# Mutations in a minibinder against Gemella dephospho-CoA kinase

The target was dephospho-CoA kinase from Gemella.

Target sequence: MEMICLNVGVTGSIACGKSAVSNYLKKLGYIVIDADKIGHEKLNSKDVVEKLVKIFGEQILDTHGVNRLKLGSLVFGNSKNLEKLNEIIHPKIKNEIRKIEKKYSKEKLVFIDVALLFEAKFSDLVDKTIVVYCDEKTQLKRLMKRNNLTKQNALRRINSQLSSKEKAKLGDYIVNNSNSLEFTYKQVDNIIEELLKGDG

Starting binder sequence: MSLEEFAKDLLLFLPILAPNEDEYFPFKGKDENGNEVEFVAPKPKDKEFLEFLKKELKKHLGDKLDEDFFKKYEN

Backbone model:
Amino acid sequence: MEMICLNVGVTGSIACGKSAVSNYLKKLGYIVIDADKIGHEKLNSKDVVEKLVKIFGEQILDTHGVNRLKLGSLVFGNSKNLEKLNEIIHPKIKNEIRKIEKKYSKEKLVFIDVALLFEAKFSDLVDKTIVVYCDEKTQLKRLMKRNNLTKQNALRRINSQLSSKEKAKLGDYIVNNSNSLEFTYKQVDNIIEELLKGDG
Amino acid sequence: MSLEEFAKDLLLFLPILAPNEDEYFPFKGKDENGNEVEFVAPKPKDKEFLEFLKKELKKHLGDKLDEDFFKKYEN
Repeated sequence: MEMICLNVGVTGSIACGKSAVSNYLKKLGYIVIDADKIGHEKLNSKDVVEKLVKIFGEQILDTHGVNRLKLGSLVFGNSKNLEKLNEIIHPKIKNEIRKIEKKYSKEKLVFIDVALLFEAKFSDLVDKTIVVYCDEKTQLKRLMKRNNLTKQNALRRINSQLSSKEKAKLGDYIVNNSNSLEFTYKQVDNIIEELLKGDG
Repeated sequence: MSLEEFAKDLLLFLPILAPNEDEYFPFKGKDENGNEVEFVAPKPKDKEFLEFLKKELKKHLGDKLDEDFFKKYEN
């Protein structure tokens, strides 16, 4: 039977430990594409710069290309301008990811690391999704320790994204990262075995 | 724009403008009912952009933003 490459999205809410899963996949030798890094790099591509100047004016430029601070001042706190930026940049990110997927089409599995996969509607780039989930108590504990948030305020932070529970409902596979890393890695191993058997 | 919508927009656009390394810094303020609320934004690796972001937060959120909150996350 012909082996078909699966493109697998990896996502998760803040403090749920998506990076732990992505780093483990890299350690196992899989290709992991960083979608957020691609977006940053594409900001200075020639065609993106030309489109941004048409919308925002030459004032966003300096001697090195798009000045991120000048662009930031036009979009920060301005949802219409942010929408215009995203309408230019999101198709470029998607196209670049598709090129990389085609380049690696002979690999059995390719992973795409996308923090806001569902929120930015990038799910059409992937065949399967893995949602890194953790329960709300664990999410709060990690966020409070990592970022010095007060316990009583951490719940509002969670509502700035789709909740971990809501994201888990959208995914094909769930990795529960509420417990030990070894338990997390075992779940990843099981998902990889399932993906390699061709279970769609 | 609500504080919640502003926080969501920060999460969407900051990775494009400035890379981060899965680090976040908090900002807090008051919602339209006066309740204290706290949000996070990606913490840019670029120190110049981090300072710019702090200024933009103060500019757009004004009295909704706890100014002393940032002192805990400087450096």

All structures were predicted, and every effect on binding was computed from them rather than measured.

## Isoleucine in place of Lys54

The variant with isoleucine in place of Lys54 was classed as neutral for predicted affinity. Neither side chain, in the binder's second helix, made lasting contact with the target. The starting design remained the template, the best design so far and the basis for further mutations.

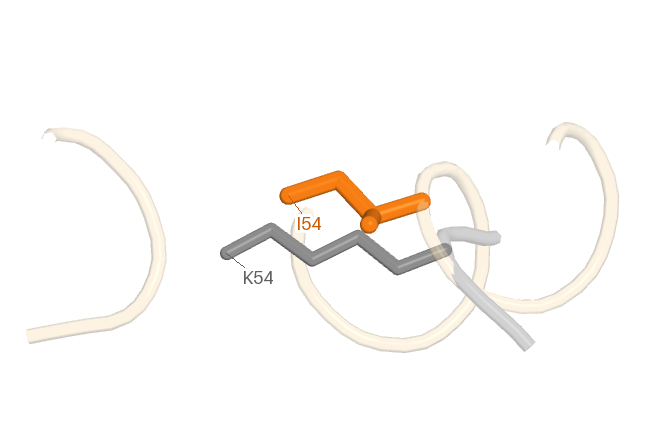
Isoleucine (orange) in place of Lys54 (gray), with no target residue (blue in close-ups) near enough to be drawn. The close-ups each come from a single predicted structure, whose polar contacts are dashed; some don't hold up in repeat predictions, and the text doesn't count them.

## Aspartate in place of Glu38

When aspartate was introduced in place of Glu38, predicted binding held steady. This second-strand glutamate had packed against and hydrogen-bonded to target Asn153, whereas the shorter aspartate only grazed nearby residues. The bond therefore seemed dispensable, and the template was unchanged.

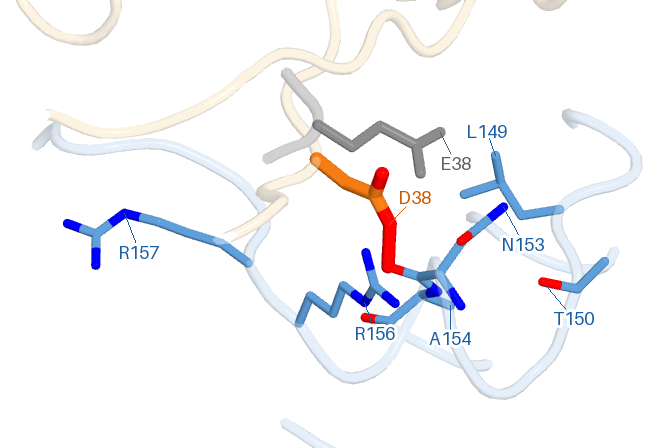
Aspartate in place of Glu38, with target Asn153, Ala154, Arg156 and Arg157.

## Glutamine in place of Val37

The computed outcome of glutamine in place of Val37 was no real change in binding. Packing against target Arg156 gave way to a glancing contact with Arg157, suggesting that this second-strand position contributed little. Valine was retained.

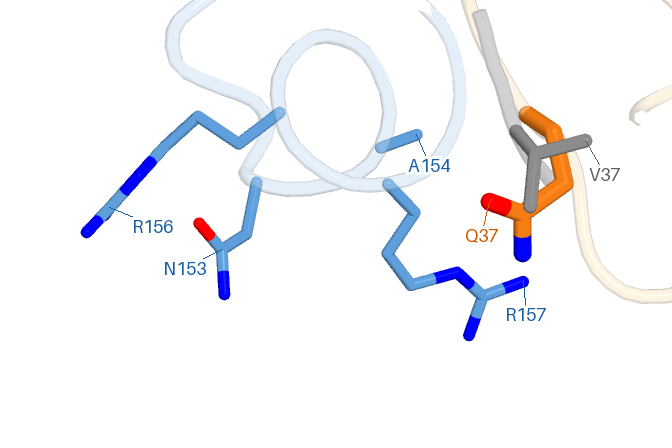
Glutamine in place of Val37, with target Arg156 and Arg157.

## Phenylalanine in place of Leu17 and isoleucine in place of Glu38

Carrying phenylalanine in place of Leu17 and isoleucine in place of Glu38, the binder formed a stronger predicted interaction than the template did. In the first helix, leucine had rested on target Leu71. The aromatic ring also reached target Arg68, Gly72, Val75 and Leu85, and the residue's backbone hydrogen bond switched from Arg68 to His40. Binder Ile38 kept the packing against target Asn153 without the hydrogen bond.

Better filling of a largely hydrophobic pocket was a plausible cause, although neither mutation was tested alone. Both entered the template.

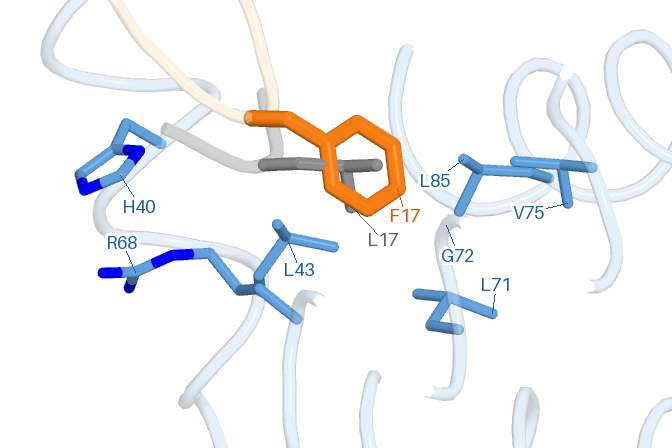
Phenylalanine in place of Leu17, with target His40, Arg68, Leu71, Gly72, Val75 and Leu85.

## Tryptophan in place of Pro15

Tryptophan in place of Pro15 was predicted to make little difference. In the first helix, proline had touched target Asp36 and Leu116. Tryptophan added a hydrogen bond to Asp36 and reached target His90, Val114, Ala120 and Phe122. However, binder Phe17 lost contact with target Gly72, Val75 and Leu85, which may have offset the gain. The variant was set aside.

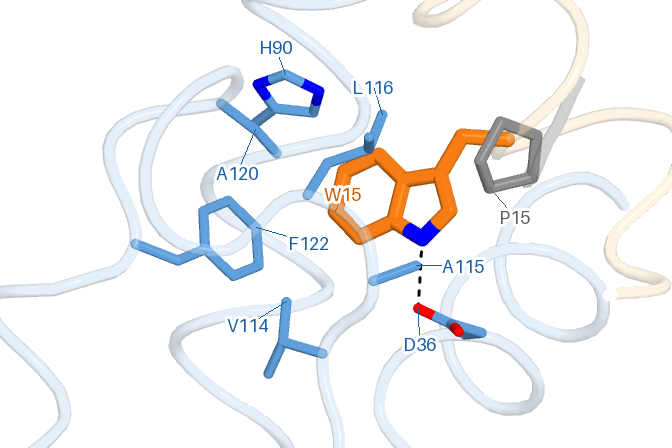
Tryptophan in place of Pro15, with target Asp36, His90, Leu116 and Phe122.

## Aspartate in place of Glu21 and glutamine in place of Glu36

With aspartate in place of Glu21 and glutamine in place of Glu36, predicted affinity was neither raised nor lowered. Loop residue 21 lost a marginal contact with target Ser19, while strand residue 36 still only brushed target Arg156. Such peripheral contacts were consistent with the result, and the template stood.

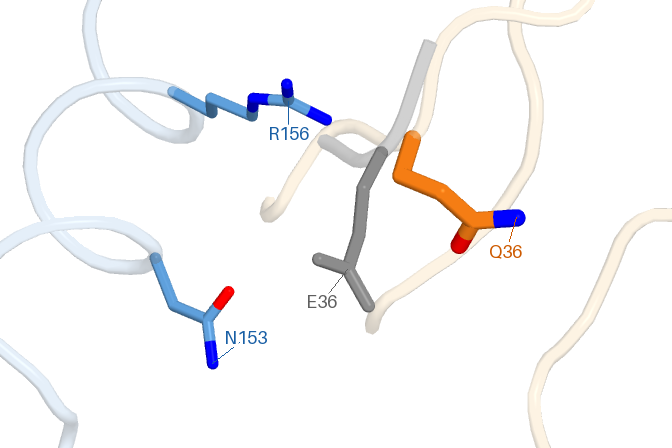
Glutamine in place of Glu36, with target Asn153 and Arg156.

## Asparagine in place of Phe49

Asparagine in place of Phe49 was classed as sharply reducing predicted affinity. The second-helix phenylalanine had lain against target Leu69, but the variant could not be placed reliably on the target, leaving its contacts unknown. A small polar side chain may have removed packing needed by the interface or the binder's own fold. Phe49 was kept.

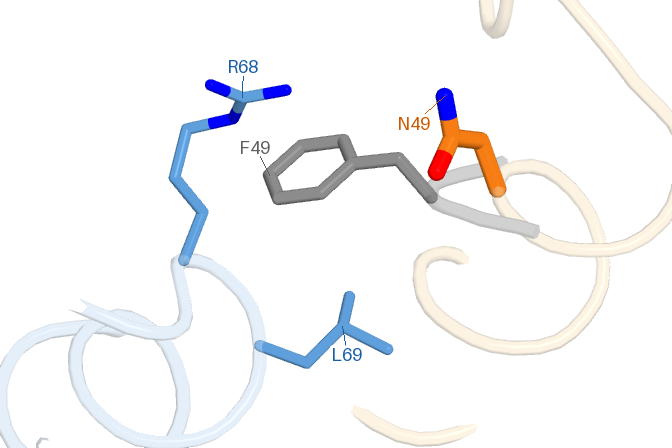
Asparagine in place of Phe49, overlaid on the template's pose beside target Arg68 and Leu69.

## Lysine in place of Glu48

When lysine was introduced in place of Glu48, predicted binding improved. Local contacts did not explain this, since the second-helix residue went from packing against target Leu69 to scarcely reaching it. Elsewhere, binder Glu21 gained a salt bridge to target Lys18 while approaching the like-charged Asp36, and binder Asp22 lost its backbone hydrogen bond to target Arg146. The benefit may have been indirect. Lys48 joined the template.

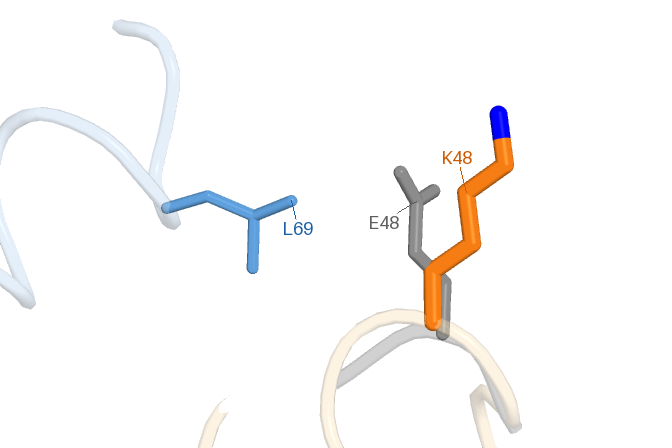
Lysine in place of Glu48, with target Leu69.

## Alanine in place of His60

The outcome of alanine in place of His60 was a large loss of predicted binding. From the second helix, histidine had hydrogen-bonded to the backbone of target Phe76 and packed against Gly77. Alanine kept neither contact, the binder shifted, and its Tyr24 lost packing against target Ala15 and Leu143. Histidine thus appeared to help seat the binder and was retained.

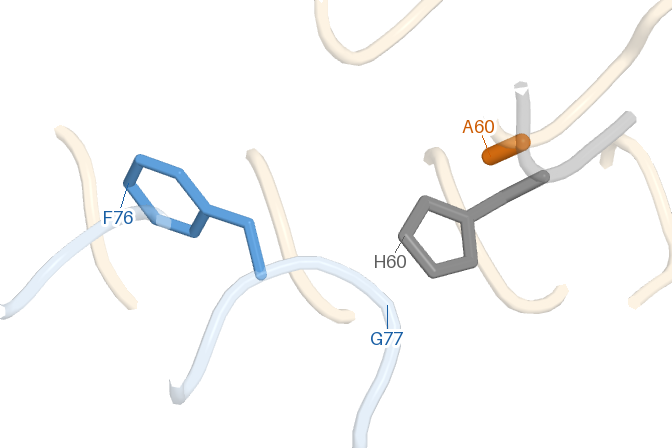
Alanine in place of His60, with target Phe76 and Gly77.

## Proline in place of Leu11 and serine in place of Asp22

Proline in place of Leu11, with serine in place of Asp22, was predicted to be a major setback. Leucine had contacted target Ser160 and Gln161, whereas the loop aspartate had no stable target partner. No trustworthy arrangement of the complex emerged for the variant. Proline, which lacks a backbone amide hydrogen, may have disrupted the first helix, but its effect was not isolated. Both mutations were discarded.

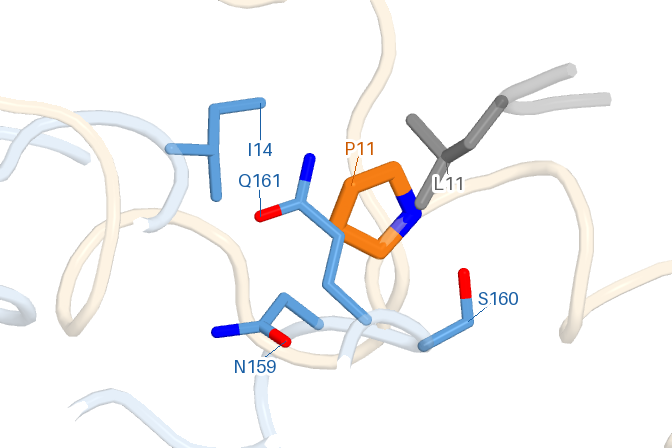
Proline in place of Leu11, overlaid on the template's pose beside target Ser160 and Gln161.

## Tryptophan in place of Pro15, with Lys48 present

Carrying tryptophan in place of Pro15, the binder was predicted to interact more strongly than the Lys48 template. Proline had packed only against target Asp36. The indole side chain, both a hydrogen-bond donor and a broad nonpolar surface, seemed well suited here: the new residue bonded to Asp36 and also met target His90, Leu116, Ala120 and Phe122.

This time binder Phe17 showed no loss of packing, which may explain why the same mutation had been neutral before. Trp15 was carried forward.

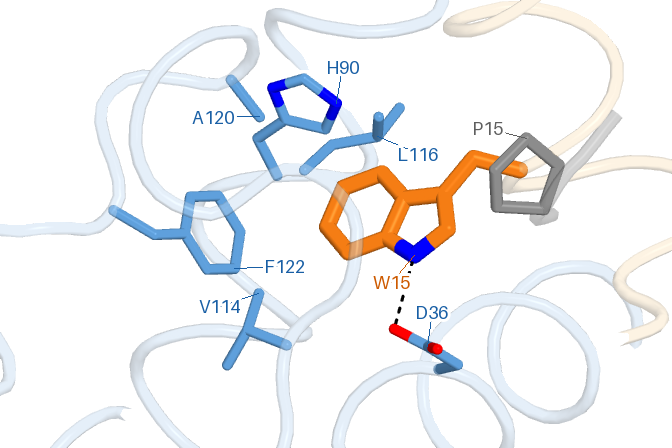
Tryptophan in place of Pro15, with target Asp36, His90, Leu116, Ala120 and Phe122.

## Aspartate in place of Glu21 and phenylalanine in place of Leu50

With aspartate in place of Glu21 and phenylalanine in place of Leu50, predicted affinity rose above the template's. The shorter loop residue kept the salt bridge to target Lys18 and no longer lay near Asp34, though Asp36 and Asp113 remained close. Binder residue 50, in the second helix, had no persistent target contact before or after.

Less charge repulsion or better internal packing could have contributed, but neither mutation was isolated, and Asp21 had appeared in an earlier neutral pair. Both entered the template.

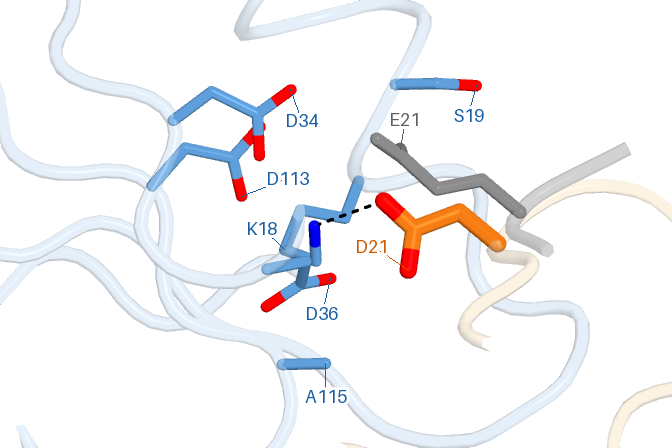
Aspartate in place of Glu21, with target Lys18, Asp34, Asp36 and Asp113.

## Proline in place of Phe25

Proline in place of Phe25 was classed as greatly reducing predicted affinity. Both residues only skimmed target Asn147, but contacts changed elsewhere: binder Trp15 lost target Val114, and binder Phe17 lost its backbone hydrogen bond to target His40. Proline may have distorted the first strand and so disturbed the wider interface. It was not adopted.

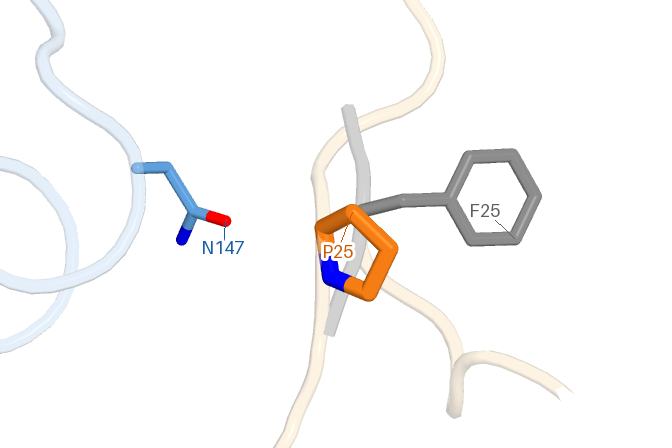
Proline in place of Phe25, with target Asn147.

## Isoleucine in place of Val40

When isoleucine was introduced in place of Val40, modelled binding stayed level. The larger second-strand residue still touched target Ile14 and Leu143 and added Gln139 and Ile158. Losses elsewhere, including the hydrogen bond from binder Tyr73 to the backbone of target Asn147, may have cancelled any benefit. Valine stayed in the template.

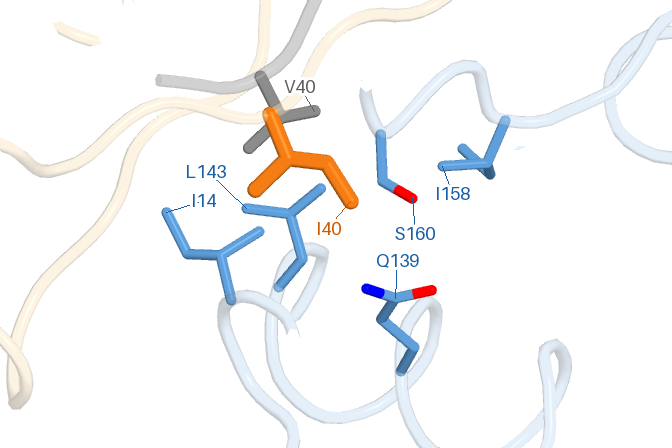
Isoleucine in place of Val40, with target Ile14, Gln139, Leu143 and Ile158.

## Tyrosine in place of Phe17 and isoleucine in place of Leu57

The predicted outcome of tyrosine in place of Phe17 and isoleucine in place of Leu57 was a loss of binding. Tyrosine occupied the same pocket but lost target Gly72, and its backbone hydrogen bond moved from His40 to Arg68. Target Phe76 lost contact with both binder Phe6 and second-helix residue 57. Either a hydroxyl in a nonpolar pocket or poorer cover of Phe76 could have been responsible. Neither mutation was kept.

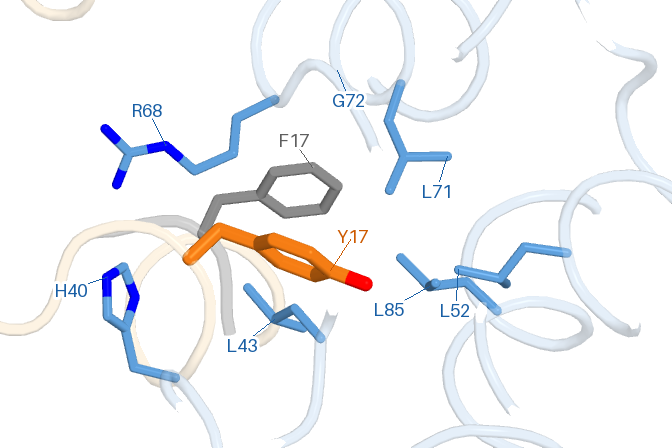
Tyrosine in place of Phe17, with target His40, Leu43, Arg68, Leu71 and Leu85.

## Serine in place of Leu12 and of Phe52

Carrying serine in place of both Leu12 and Phe52, the binder formed a weaker predicted interaction than the template did. First-helix residue 12 exchanged packing against target Ala120 for a hydrogen bond to Asn86. Second-helix residue 52 still met target Leu69 but no longer covered Gly72 and Ser73. Lost nonpolar surface probably outweighed the new bond, and the template was unchanged.

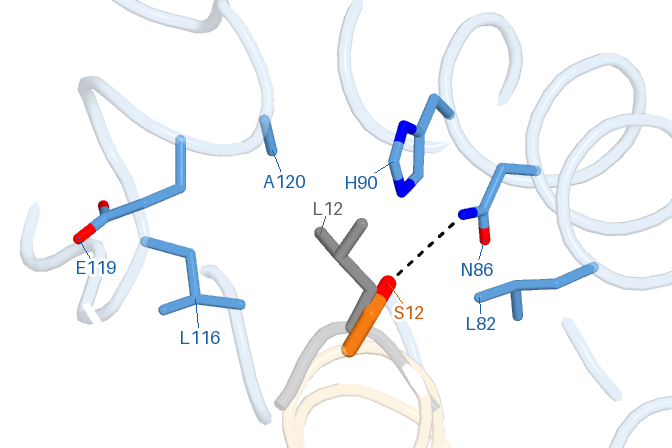
Serine in place of Leu12, with target Asn86 and Ala120.

## Lysine in place of Leu12

Lysine in place of Leu12 was predicted to be neither a gain nor a setback. Packing against target Ala120 gave way to faint contacts with Leu82, Asn86, Leu116 and Glu119. This tolerance hinted that the paired serines had suffered more from the loss of binder Phe52, without proving it. Leucine was retained.

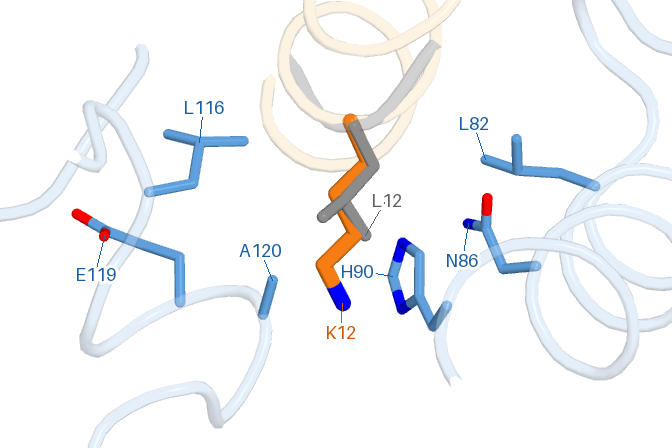
Lysine in place of Leu12, with target Leu82, Asn86, Leu116 and Glu119.

## The final design

The best design carried Trp15, Phe17, Asp21, Ile38, Lys48 and Phe50. It was predicted to bind far better than the starting design, and its interface was modelled with confidence.

Final binder sequence: MSLEEFAKDLLLFLWIFAPNDDEYFPFKGKDENGNEVIFVAPKPKDKKFFEFLKKELKKHLGDKLDEDFFKKYEN

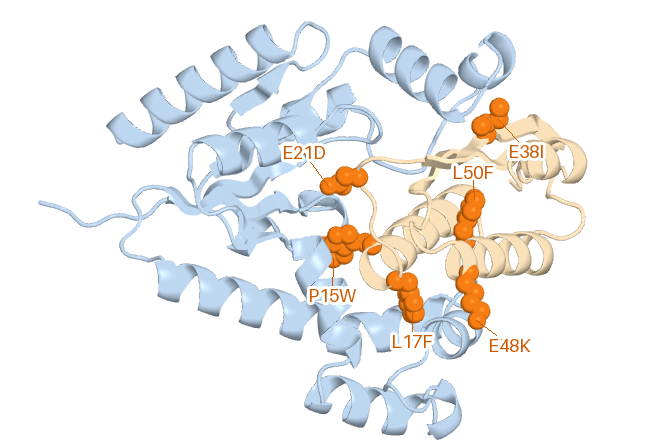
The final complex, with the target in pale blue, the binder in pale orange and the side chains that differ from the start as orange spheres.

## What the predictions favored

The predictions favored large aromatic side chains on the binder's first helix. Tryptophan at position 15 joined target Asp36 to the patch around Leu116 and Phe122, while phenylalanine at binder position 17 filled the pocket lined by target Leu43, Leu71 and Leu85. On the second helix, they favored keeping Phe49 and Phe52 against target Leu69, and Leu57 and His60 around target Phe76. A short acidic residue at binder position 21 faced target Lys18, and Lys48 helped without a clear contact. The evidence for positions 17, 21, 52 and 57 came only from paired mutations.

Binder positions 12, 37, 38, 40 and 54 tolerated the single mutations tried. The changes to avoid, as far as these variants showed, were new prolines in the first helix or strand, small residues in place of the second helix's contacting rings, and possibly a hydroxyl on the ring at position 17. Added contacts appeared to help most when the existing packing survived.